Interviewer: What is the target, and where does the binder sit?

Designer: It is a stress-response A/B barrel domain-containing protein from the leotiomyceta fungi. A helical minibinder of 91 residues lies against a site made of helices and neighbouring loops. All structures and binding effects here are predicted, not measured.

Interviewer: The target sequence is: MPVYHVALFKLKPDADPNRICLWQELAHAMVGKVPGLLDLQAGPPLDFTARLAKGFDMGVVVLLDYVESLATMFTHPSHDQVHELYQEVCEDGSTVGYDIEF

The starting binder is: NPGMSPKAQKQLFFRLFMAKLRQMAARIDRLSLDDLDELEALIELALTDPRFFKDYVVPPRDERRNRREIRRIRRILAAALRRRARAARAQ

Computed backbone of the complex, before any changes:
Amino acid sequence: MPVYHVALFKLKPDADPNRICLWQELAHAMVGKVPGLLDLQAGPPLDFTARLAKGFDMGVVVLLDYVESLATMFTHPSHDQVHELYQEVCEDGSTVGYDIEF
Amino acid sequence: NPGMSPKAQKQLFFRLFMAKLRQMAARIDRLSLDDLDELEALIELALTDPRFFKDYVVPPRDERRNRREIRRIRRILAAALRRRARAARAQ
Repeated sequence: MPVYHVALFKLKPDADPNRICLWQELAHAMVGKVPGLLDLQAGPPLDFTARLAKGFDMGVVVLLDYVESLATMFTHPSHDQVHELYQEVCEDGSTVGYDIEF
Repeated sequence: NPGMSPKAQKQLFFRLFMAKLRQMAARIDRLSLDDLDELEALIELALTDPRFFKDYVVPPRDERRNRREIRRIRRILAAALRRRARAARAQ
């Protein structure tokens, strides 16, 4: 059963926009490198509905072929710099995750 | 093909998974709050999903050894969470 891995992030107030951009770019670049990672889309809330984002500044939706591929993604070497950038730009303890199997 | 077979690639990723868990456990008191949550989720997946070791093509003997090690890491995490909870109450 495929999985949507959904995460919402709060950015640090002083996070560097260039580092945020690199974070998104490297996250998307995991597609094709991580087995079972079928698609990844990341971005800020749309302006039109931003008030519904409840203070979250960034979101990601990852499509995985199976739930085990989540473990592969989190531990894959291509994820290491993505994680480092995440820790640099995001408030610790504020990330919400939501995984949907379908 | 001089490249790694799909089976060998899965086995490599399992070794990387175990290496990452060991690394996180060795640094348990230095992990961020979100890293602790991630570690707990990875441990939960590995110990409760019946497909986990088969999907990584882990031999049954290696599966038993690795389950024991993951349970040891779970105990390290539980102890660390208790220490952090105690420290938070003391403030």

Each step is compared with the baseline, the best design so far. What does Asp49→Asn, in a binder loop, do?

Designer: It comes out far ahead in the prediction and becomes the baseline. Asp49 holds a negative charge beside the target's Glu68, whereas neutral Asn hydrogen-bonds to it. Relieving that repulsion probably outweighs the loss of binder Lys20's salt bridge to target Asp80.

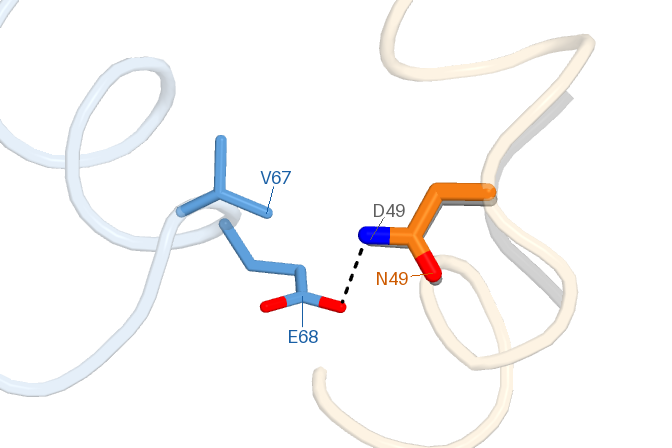
Asp49→Asn, with the old side chain gray, the new one orange, and target Val67 and Glu68 blue. These views use one predicted model apiece and draw its polar contacts as dashes; the description keeps to bonds found in a majority of the models.

Interviewer: What about Lys20→Arg in helix 1, with Asn49→Asp?

Designer: The pair comes out far behind, with no reliable placement on the target. In the baseline, Lys20 rests against target Phe74 and Thr75. Restoring the charge beside target Glu68 plausibly hurts, but arginine's share cannot be separated.

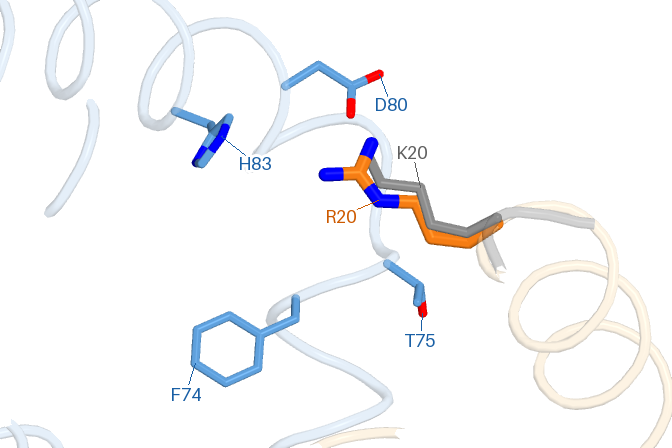
Lys20→Arg near target Phe74, Thr75 and Asp80.

Interviewer: And Tyr56→Asn, in helix 3?

Designer: The prediction puts it far behind. Tyr56 hydrogen-bonds to the target backbone at Glu68 and Thr72, and to Thr72's side chain. Asn only grazes Glu68 and seems too short to replace those bonds.

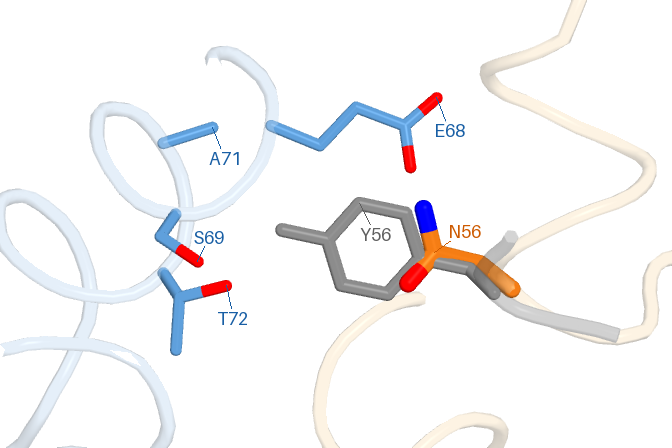
Tyr56→Asn beside target Glu68 and Thr72.

Interviewer: How does Ser32→Asp fare, in the loop before helix 2?

Designer: It comes out behind. Serine hardly meets target Gln87 and Asp92. Aspartate gains a hydrogen bond to Gln87 but presses a like charge against Asp92, which may cost more than the bond returns.

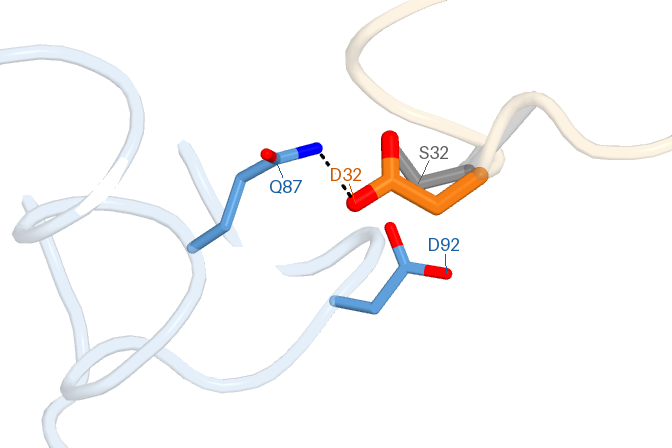
Ser32→Asp with target Gln87 and Asp92.

Interviewer: Suppose Tyr56→Asn comes with Glu69→Arg, in helix 4?

Designer: That also falls behind in the prediction. Asn56 hydrogen-bonds to target Glu68 but lacks tyrosine's bonds to Thr72, and binder position 69 has no lasting target contact either way. Helix 1 contacts shift too: binder Lys10 gains a hydrogen bond to target Tyr66, while binder Phe13 leaves target Pro35 and His76 for Ala71. Given its effect alone, losing the tyrosine is the likely cost.

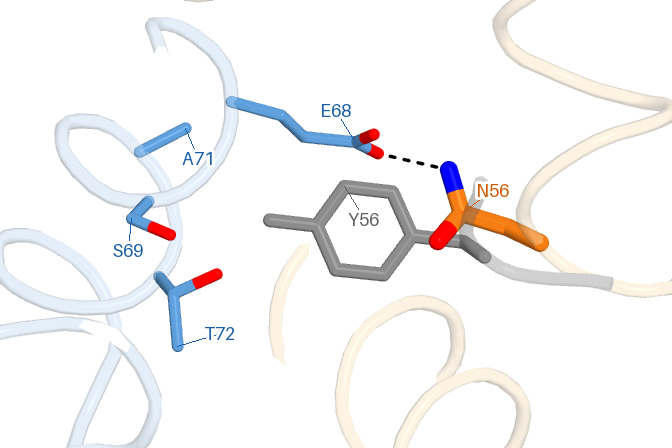
Tyr56→Asn among target Glu68, Ser69, Ala71 and Thr72.

Interviewer: What happens with Val57→Ala, in the loop after helix 3?

Designer: This comes out ahead and joins Asn49 in the baseline. Neither side chain steadily touches the target, so direct contacts don't explain it. Elsewhere, binder Leu16 meets target Pro77, binder Lys20 regains its salt bridge to target Asp80, and binder Phe17 leaves target Thr75. Helix 1 may be settling differently.

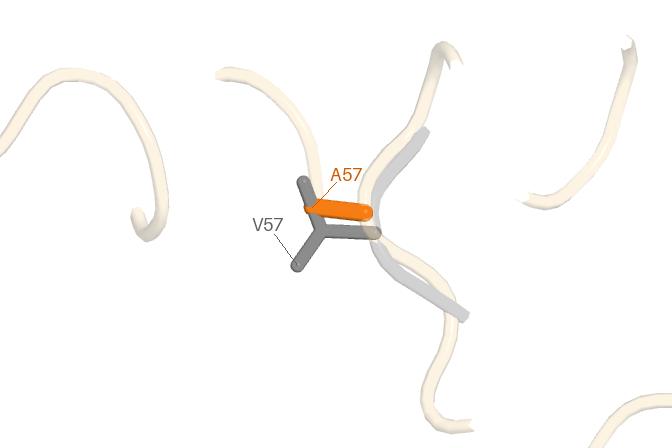
Val57→Ala, with no target residue near enough to draw.

Interviewer: How about Glu38→Trp in helix 2, with Phe52→Tyr in helix 3?

Designer: Together they land far behind in the prediction. Trp38 keeps glutamate's contact with target Phe74 and adds His5 and Leu70. Tyr52 keeps phenylalanine's contact with target Glu68 but loses Ala71, and binder Tyr56 loses its bond to the backbone of target Thr72. This step alone cannot divide the blame.

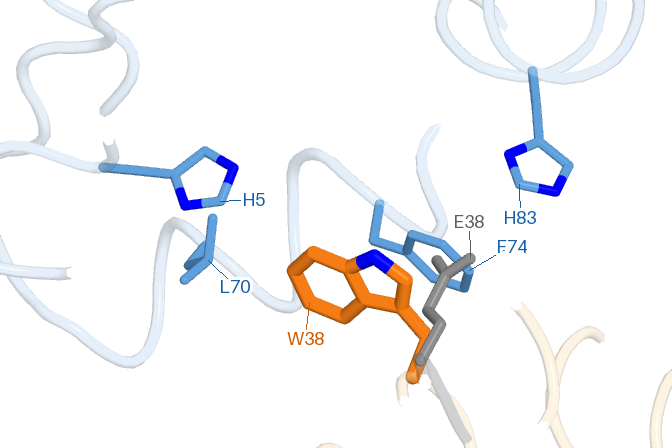
Glu38→Trp near target His5, Leu70 and Phe74.

Interviewer: And Asp34→Thr, early in helix 2, with Phe52→Val?

Designer: They come out far behind, and the bound arrangement is uncertain. In the baseline, Asp34 hydrogen-bonds to target Tyr86 and the loop at Asp92 and Gly93, while Phe52 covers target Glu68 and Ala71. Losing either the carboxylate or the ring could be responsible.

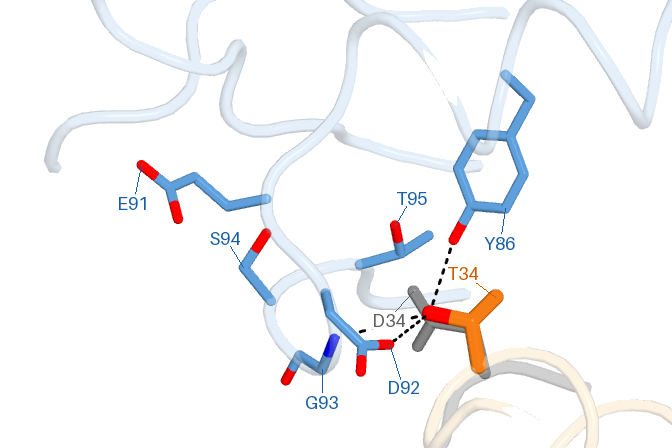
Asp34→Thr by target Tyr86, Asp92 and Gly93.

Interviewer: What does Phe13→Gln do in helix 1?

Designer: It comes out about level, so the baseline stays. Glutamine still lies against target Pro35 and Thr72, though it gives up His76. An aromatic ring appears dispensable here.

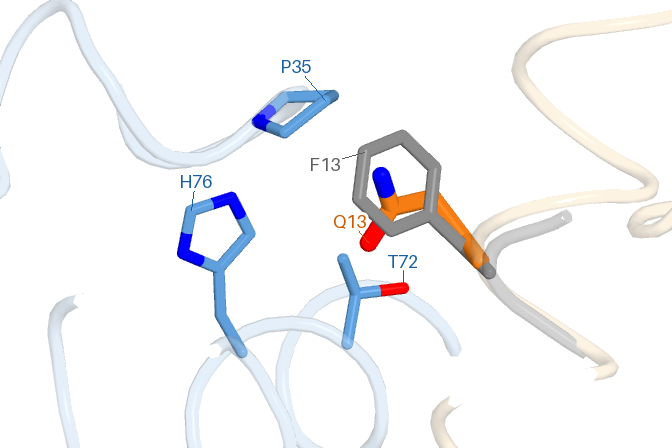
Phe13→Gln with target Pro35, Thr72 and His76.

Interviewer: And Ser32→Met?

Designer: The prediction places it behind. Methionine leans on target Gln87 and Asp92, which serine only brushes. Despite some other new contacts, binder Asp34 stops packing against target Tyr86, and binder Lys20 loses its salt bridge. With aspartate also behind, this position may prefer a small side chain.

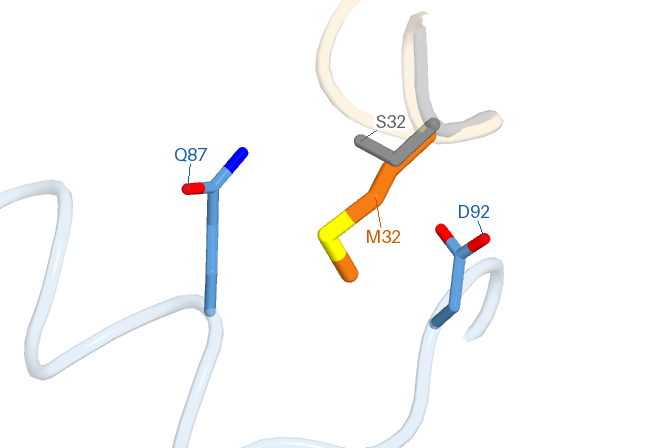
Ser32→Met beside target Gln87 and Asp92.

Interviewer: What about Glu38→Trp by itself?

Designer: It is roughly even with the baseline and is not kept. The larger side chain retains target Phe74 and reaches His5, while binder Leu16 loses target Pro77. Since tryptophan alone is tolerated, the earlier pair's setback points to Phe52→Tyr, by itself or in combination. Its added hydroxyl may fit poorly near target Ala71.

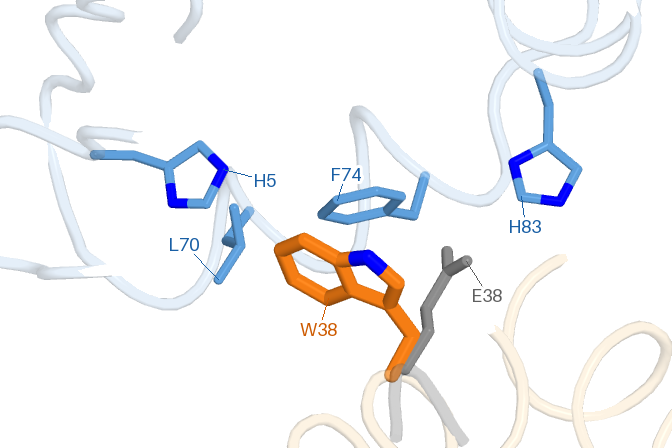
Glu38→Trp among target His5, Leu70, Phe74 and His83.

Interviewer: How does Phe17→Asn fare, in helix 1?

Designer: It comes out far behind in the prediction. Asn still touches target Ala71 and even adds a hydrogen bond to Thr75, so the contacts offer little explanation. Perhaps a small polar group cannot replace the nonpolar bulk that the ring buries.

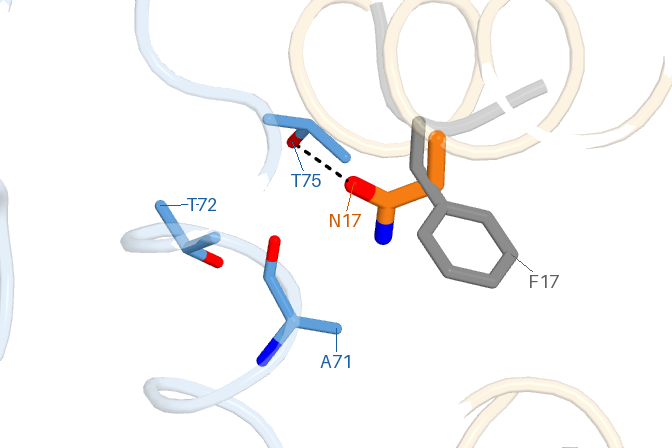
Phe17→Asn near target Ala71, Thr72 and Thr75.

Interviewer: And Asp35→Tyr with Leu45→Trp, both in helix 2?

Designer: That design ends up far behind. Tyr35 trades aspartate's hydrogen bonds to target His83 and Gln87 for packing against Phe74 and His83. Trp45 meets target Glu68 and Ala71 instead of leucine's partner, Val67. Lost polar bonds, excess bulk or both could account for it.

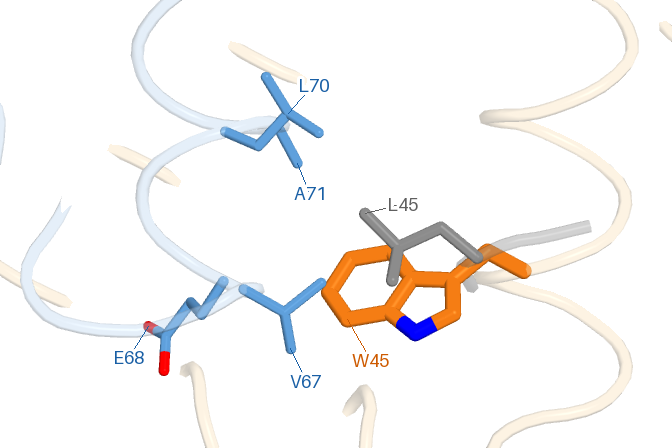
Leu45→Trp with target Val67, Glu68 and Ala71.

Interviewer: What does Leu45→Val do?

Designer: In the prediction it falls far behind. The shorter valine no longer reaches target Val67, and binder Phe52 slips off target Ala71. Leucine's length seems to hold this nonpolar patch together, and valine is also generally less suited to helices.

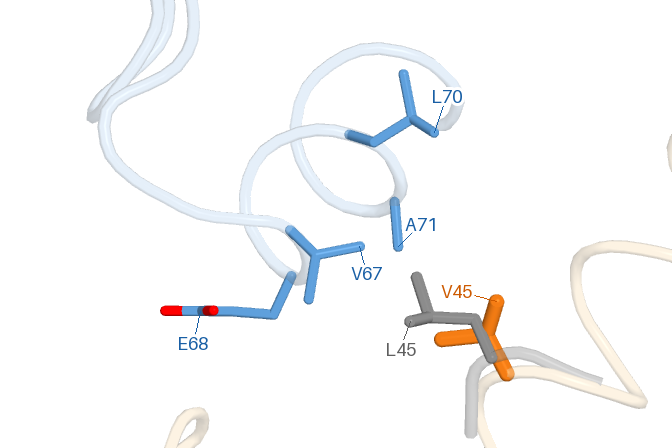
Leu45→Val by target Val67, Leu70 and Ala71.

Interviewer: And Asp34→Arg?

Designer: It comes out far behind, without a dependable docked structure. A positive charge might seem suited to nearby target Asp92, but long arginine probably cannot reproduce aspartate's compact hydrogen bonding with target Tyr86 and the Gly93 backbone.

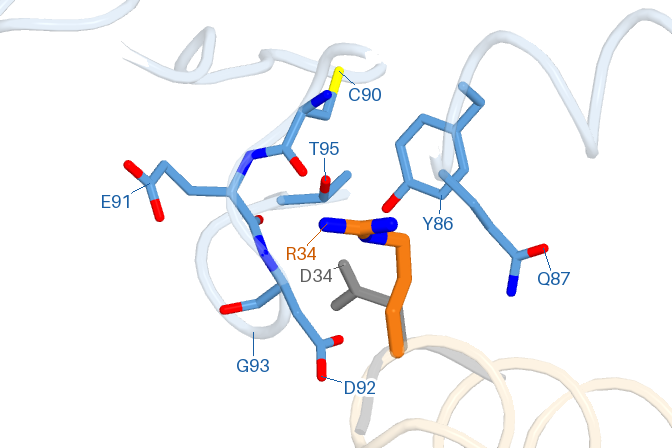
Asp34→Arg laid onto the earlier design's pose, near target Tyr86, Asp92 and Gly93.

Interviewer: What about Phe13→Asp together with Asp55→Phe, in helices 1 and 3?

Designer: The pair comes out far ahead in the prediction, and both enter the baseline. Asp13 keeps only target Thr72 among the ring's partners. Phe55 removes a negative charge beside target Glu68 and lies against both it and Tyr66. Binder Arg51 also forms a salt bridge with Glu68, and binder Gln9 meets target Pro35. Charge relief and aromatic packing at position 55 are a plausible explanation, but neither substitution appears alone.

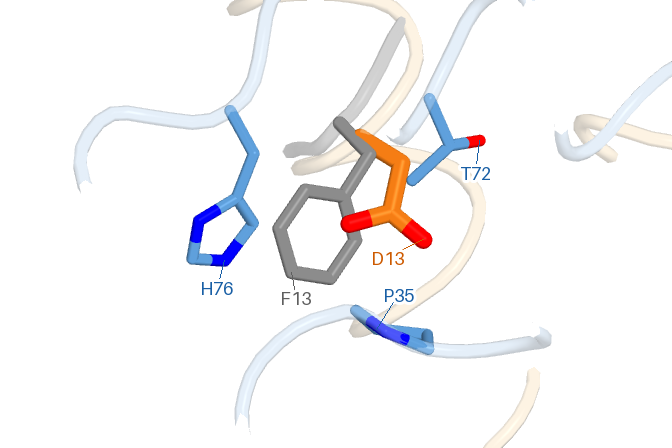
Phe13→Asp beside target Pro35, Thr72 and His76.

Interviewer: How does Glu38→Met fare?

Designer: It finishes about level, so glutamate stays. Methionine rests on target Phe74, as glutamate and tryptophan do, suggesting that this contact needs no particular charge.

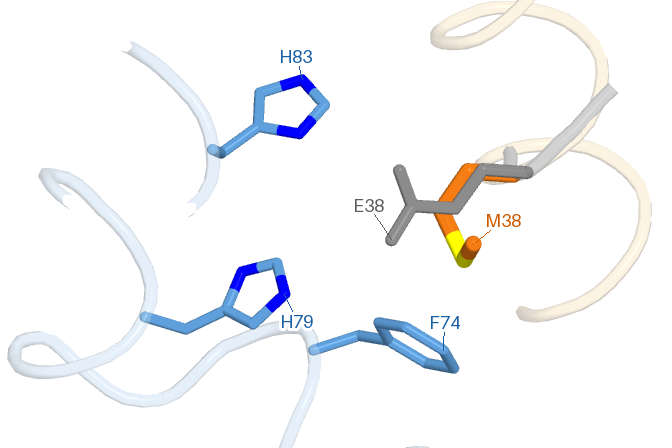
Glu38→Met with target Phe74, His79 and His83.

Interviewer: And Asn49→Tyr with Tyr56→Leu?

Designer: The prediction leaves them far behind. Tyr49 touches target Val67 in place of the hydrogen bond to Glu68, while Leu56 merely skims target Thr72 and has no hydroxyl to bond with. Binder Arg51 loses its salt bridge too. Either substitution could be weakening the modelled hold around target Glu68.

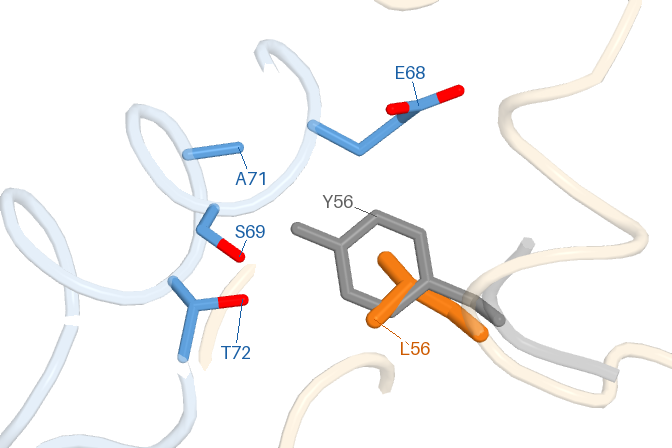
Tyr56→Leu near target Glu68, Ala71 and Thr72.

Interviewer: Which design is best overall?

Designer: The one carrying Phe13→Asp, Asp49→Asn, Asp55→Phe and Val57→Ala. It comes out far ahead of the start, with a confidently predicted interface.

Its sequence is: NPGMSPKAQKQLDFRLFMAKLRQMAARIDRLSLDDLDELEALIELALTNPRFFKFYAVPPRDERRNRREIRRIRRILAAALRRRARAARAQ

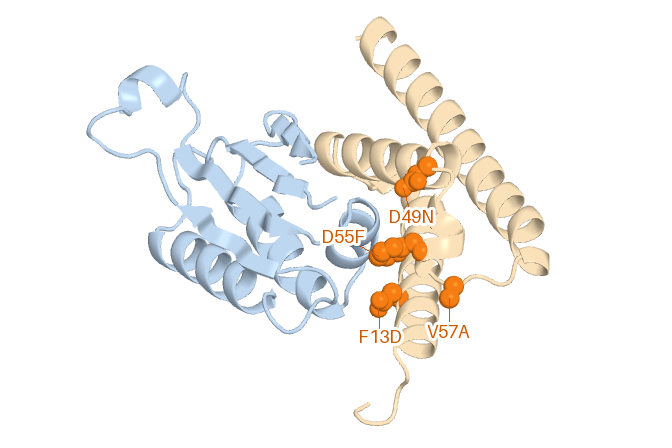
The final complex, with the target pale blue, the binder pale orange and side chains that differ from the start as orange spheres.

Interviewer: So what does this target want from a binder?

Designer: The predictions favor surrounding target Glu68 with partners instead of negative charges: on the binder, a neutral hydrogen-bonding Asn49, a positive Arg51 and, less certainly, an aromatic Phe55. They favor binder Tyr56 for its reach to target Glu68 and Thr72, and a short, acidic Asp34 for target Tyr86 and the loop beyond it. Binder Asp35's bonds to target His83 and Gln87 may matter too.

Nonpolar packing appears to rest on binder Leu45 against target Val67, and on binder Phe17 and probably Phe52 against target Ala71. Small residues are favored at binder positions 32 and 57, while 13 and 38 accept varied side chains. The predictions argue against shrinking the nonpolar anchors or making them polar, and against giving up an established hydrogen-bond network for extra bulk or a seemingly complementary charge.